# Substitutions in a minibinder against Acinetobacter LptA

The target was the lipopolysaccharide transport periplasmic protein LptA from Acinetobacter.

Target sequence: MNKICLLVLLVLYSPFTLATKTDPDFKESIELNGDYLDLNLNSGVGLYQGNFEAIQGSMRLQGNEIQVKQQKNHGLEYIVALGQPVKFQKKNYQTGELIKGNAAKITYDAKKLLITLEGDAEISSDQGRSIKSHVITYGLTTGEIEAKGQSQRRVQIIIPPSGIKESVSVLVP

Starting binder sequence: MHVRLRDGNIVLYPDGDEYVIIVTGIPPDEPEEQTTVFRTREDEEGPAARLRRFIRNIFVFYALADDILNEATGDPPQ

All structures and effects reported here came from computational prediction, and none was measured.

## 1. F59N

When F59N was applied to the starting binder, predicted binding stayed flat. The helix phenylalanine had rested against target I30, A54, I55, Q56 and M59. Asparagine replaced this packing with a hydrogen bond to target Q56, which may have offset the lost nonpolar contact. The starting sequence remained the working design.

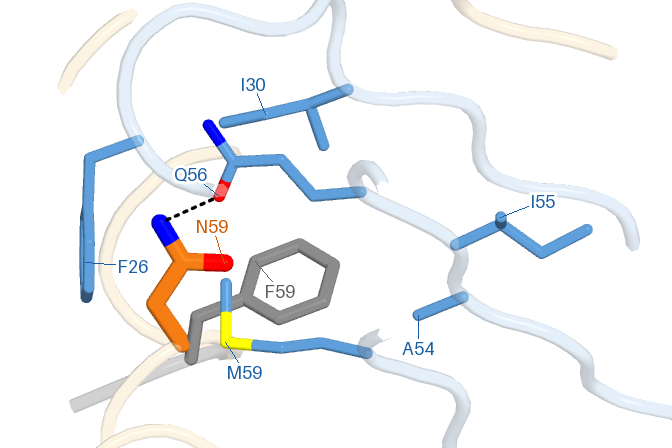
F59N near target I30, Q56 and M59, with the old side chain gray, the new one orange and target residues blue. In every panel, a dashed line is a polar contact in that particular model; the discussion ignores those that don't recur across predictions.

## 2. V11W

V11W made no appreciable difference to modelled binding and was not kept. In the binder's second strand, valine had only grazed target I30 and E31, whereas tryptophan lay against target S29 and E31. Contacts elsewhere were both gained and lost, and the extra bulk against polar residues brought no evident net benefit.

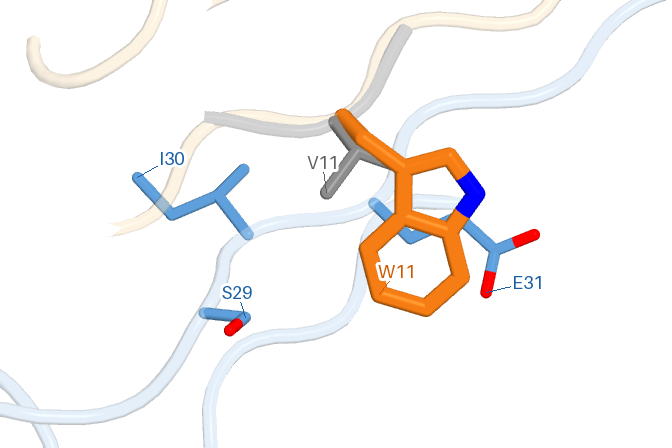
V11W beside target S29, I30 and E31.

## 3. D75E

In summary, D75E was predicted to be a neutral change. The aspartate, in the binder's C-terminal loop, had made marginal contact with target R129 and E166. Glutamate carried the same charge on a longer side chain but found no consistent partner, and the candidate was set aside.

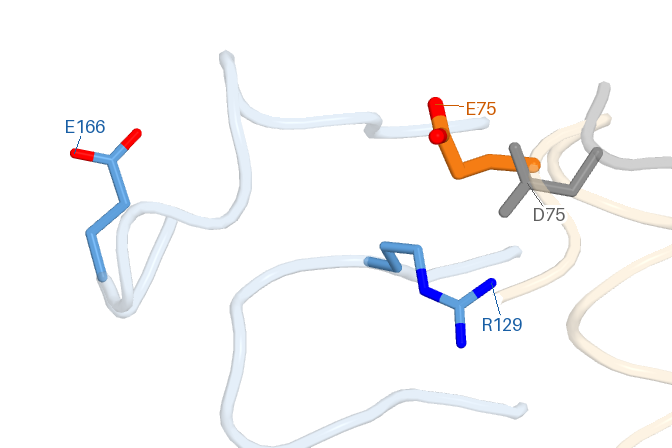
D75E with target R129 and E166.

## 4. L12V

With L12V, the binder was predicted to rank alongside the working design, which stayed as it was. Both residues at this second-strand position formed a backbone hydrogen bond with target I30 and packed against it. Strand pairing relies on main-chain atoms, which probably explains why the shorter side chain was tolerated.

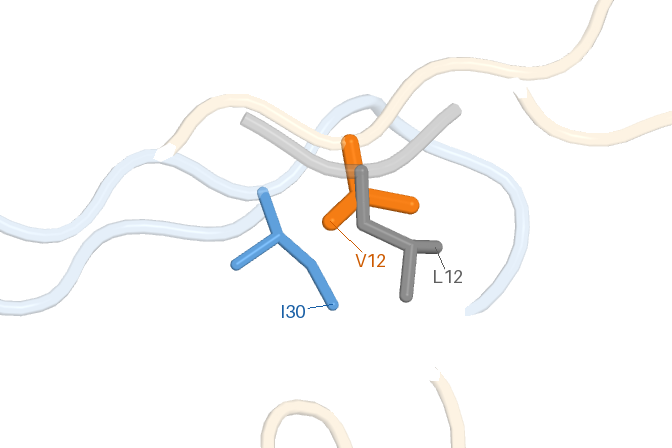
L12V next to target I30.

## 5. I55A

When I55A was introduced, predicted binding went up, and this candidate became the working design. The helix isoleucine had contacted target I30 and L32, while alanine reached only I30.

New hydrogen bonds appeared elsewhere: from the backbone of binder G8 to target Y48, from binder N9 to the backbone of target L32, and from the backbone of binder R50 to target Q70. Binder F54 lost contact with target L41, G44 and V45. A smaller side chain may have let the helix and strand settle better against the target, and alanine also favors a helix more than β-branched isoleucine does.

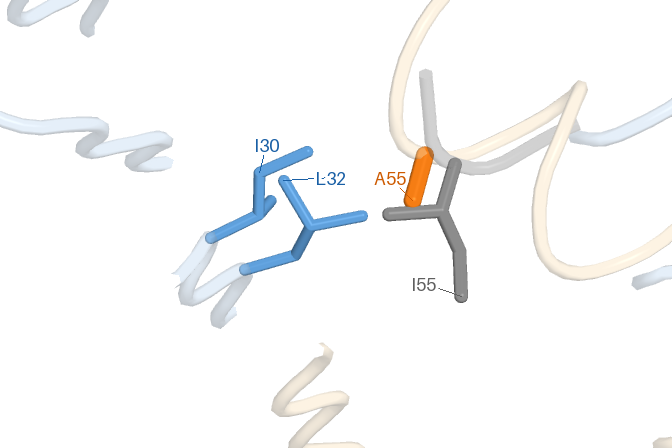
I55A beside target I30 and L32.

## 6. D7K

D7K left computed binding essentially unchanged and was not retained. The aspartate, in the loop between the binder's first two strands, had sat close to the like charge of target D35. Lysine removed that pairing and kept the backbone hydrogen bond to D35, while binder Y62 lost contact with target Q89 and K90. The repulsion may have been minor, or its relief offset by those losses.

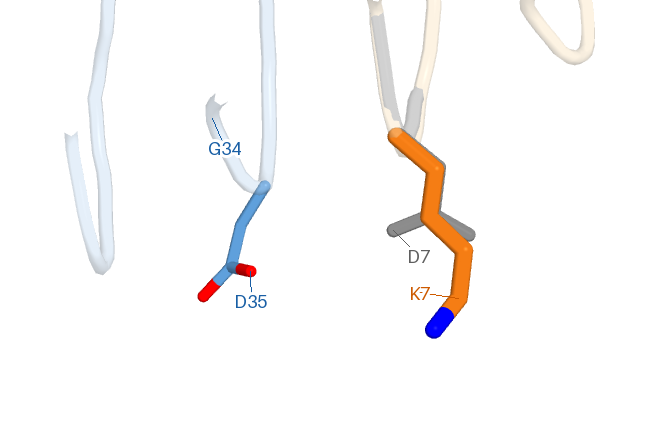
D7K near target G34 and D35.

## 7. N9Q

Overall, N9Q was neutral in the prediction, so asparagine stayed. Both amides at this second-strand position hydrogen-bonded to target E31 and N33. The longer glutamine lost a bond to the backbone of target L32, and binder V11 no longer lay against target E31, with no apparent cost.

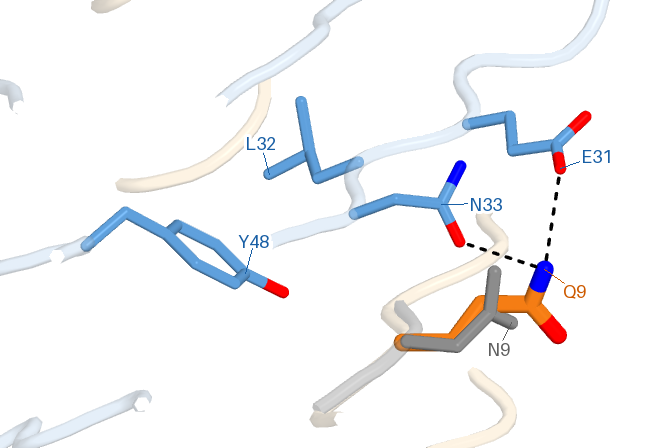
N9Q among target E31, L32, N33 and Y48.

## 8. Y62L

With Y62L, the binder ranked above the working design in predicted binding, and the substitution was carried forward together with I55A. The helix tyrosine had contacted target M59, R60, L61, F88, Q89 and K90, and hydrogen-bonded to the backbone of R60 and L61. Leucine kept only the packing against M59, F88 and K90.

Binder F59 and V60 gained contact with target L32 and I79, respectively, while binder L64 lost target Y138. A compact nonpolar side chain may have fitted near the target's methionine and phenylalanine more easily, with no hydroxyl to bury. The lost hydrogen bonds were apparently dispensable.

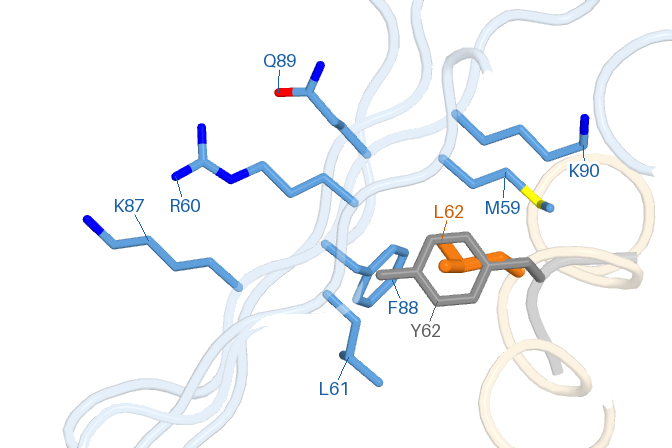
Y62L among target M59, R60, L61, F88 and K90.

## 9. L69K

When L69K was applied, expected binding held level, and leucine was retained. This helix leucine had packed against target I99, I123, S124, S125, R129 and S130. Lysine still reached I99, I123 and S125 and formed a salt bridge with target E97. The charge pair may have compensated for the reduced packing, although neighboring helix contacts also shifted.

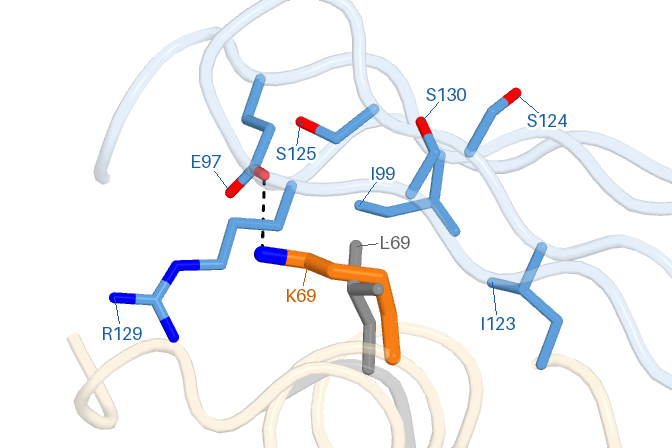
L69K with target E97, I99, I123, S125 and R129.

## 10. R53D

R53D made predicted binding neither stronger nor weaker and was dropped. The helix arginine had hydrogen-bonded to the backbone of target K72, whereas aspartate merely brushed target Q70. Binder F54 and N57 lost their hydrogen bonds to Q70, while binder R56 and I68 gained packing. The positive charge therefore seemed nonessential.

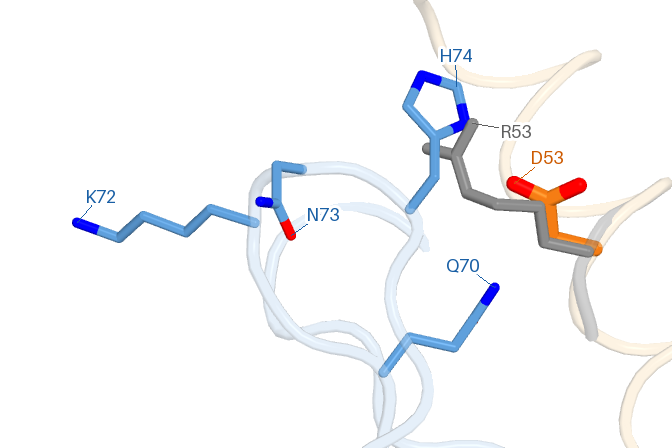
R53D near target Q70, K72, N73 and H74.

## 11. D75K

D75K amounted to a neutral change in the model and was not adopted. In the working design, the loop aspartate had no stable target partner, and lysine came only into fleeting contact with target R129. Together with D75E, this suggested that the position was too peripheral for its charge to matter.

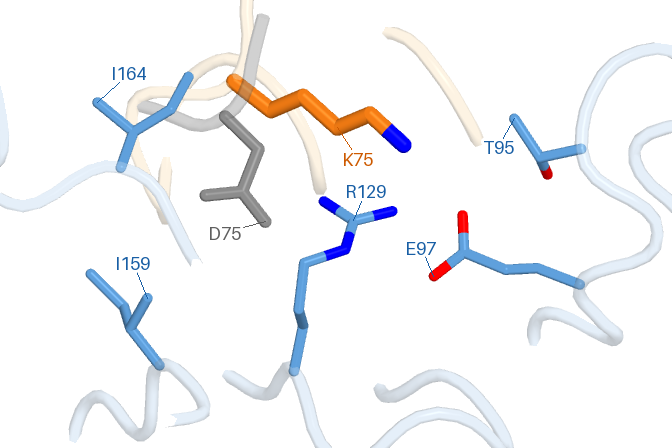
D75K with target E97, R129 and I159.

## 12. P14E

With P14E, the binder's predicted rank was about that of the working design, so proline remained. This second-strand residue had just skimmed target K27. Glutamate could in principle pair with a lysine, but it formed no lasting contact with the target.

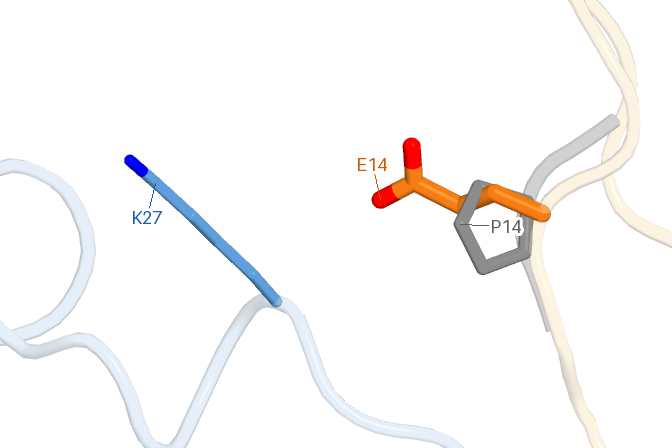
P14E near target K27.

## 13. E71A

When E71A was introduced, modelled binding stayed flat, and the working design was unchanged. The helix glutamate had lain against target G143 and I145, while alanine touched target Y138 and I145. Contact with I145 survived the truncation, suggesting that the carboxylate contributed little.

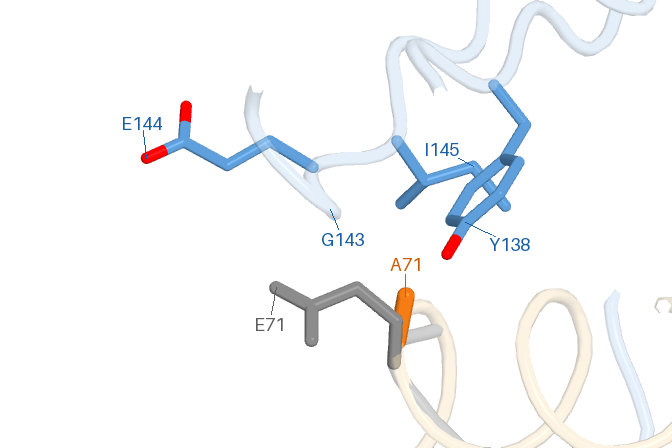
E71A beside target Y138, G143 and I145.

## 14. E71D

E71D made no clear difference to computed binding and was not kept. Aspartate packed against target Y138 and I145, gave up contact with target G143, and hydrogen-bonded to Y138. Since glutamate, alanine and aspartate fared alike, the new bond may only have repaid the cost of displacing water.

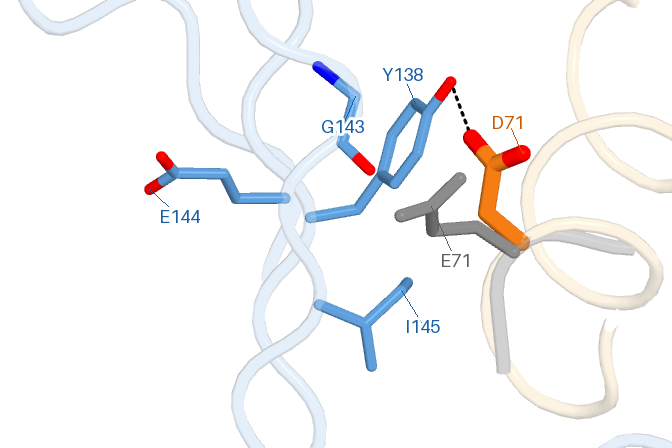
E71D beside target Y138, G143 and I145.

## 15. V60L

On balance, V60L was predicted to be neutral, and valine stayed. The helix valine had contacted a hydrophobic patch of target F16, L76, I79 and Y108. Leucine kept only F16 and L76, while binder L64 gained target F16 and binder E45 gained target H74. The larger side chain appeared to redistribute packing without improving it.

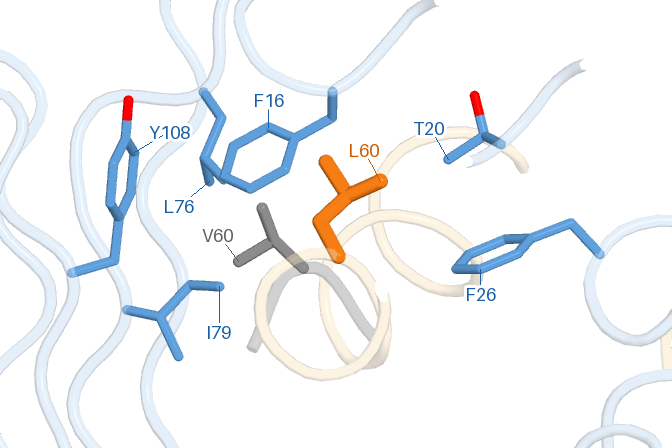
V60L among target F16, L76, I79 and Y108.

## 16. L12I

With L12I, the binder was expected to rank level with the working design, and the candidate was not adopted. Isoleucine preserved the backbone hydrogen bond with target I30 but no longer packed against it, while several contacts appeared elsewhere. As with L12V, main-chain pairing seemed to matter more than side-chain shape.

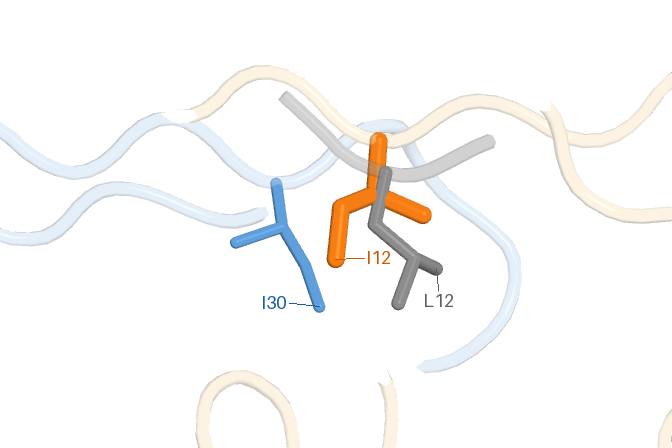
L12I next to target I30.

## Final design and target preferences

The best design carried I55A and Y62L. It ranked far above the start in predicted binding, and its interface was modelled with confidence.

Final binder sequence: MHVRLRDGNIVLYPDGDEYVIIVTGIPPDEPEEQTTVFRTREDEEGPAARLRRFARNIFVFLALADDILNEATGDPPQ

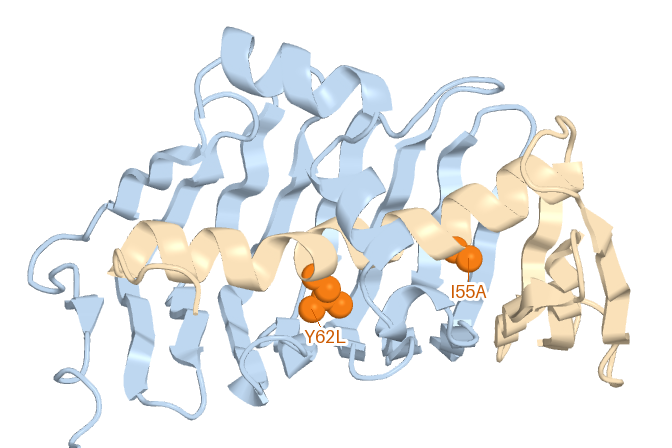
The final complex, with the target pale blue, the binder pale orange and the side chains changed by I55A and Y62L as orange spheres.

The predictions favored a binder that combined strand pairing with a largely nonpolar helix face. Binder M1, V3, L5, D7, G8, I10 and L12 made backbone hydrogen bonds along target I30 to L41. On the helix, binder F54, I58, F59, V60, F61, L62, L64, I68 and L69 supplied hydrophobic packing, while D66, N70 and T73 made polar contacts with target R129. Many of these positions were never varied, so their roles rest on the modelled structure alone.

The clearest preferences were for smaller nonpolar side chains at two binder positions: alanine over isoleucine at 55, and leucine over tyrosine at 62. Positions 12 and 60 accepted other aliphatic residues, and 59 and 69 tolerated polar residues that found a target partner. The predictions argued against restoring the bulkier residues at 55 and 62, and gave no reason to pursue charge changes at binder positions 7, 14, 53, 71 or 75, or to assume that an added hydrogen bond or salt bridge would improve a design.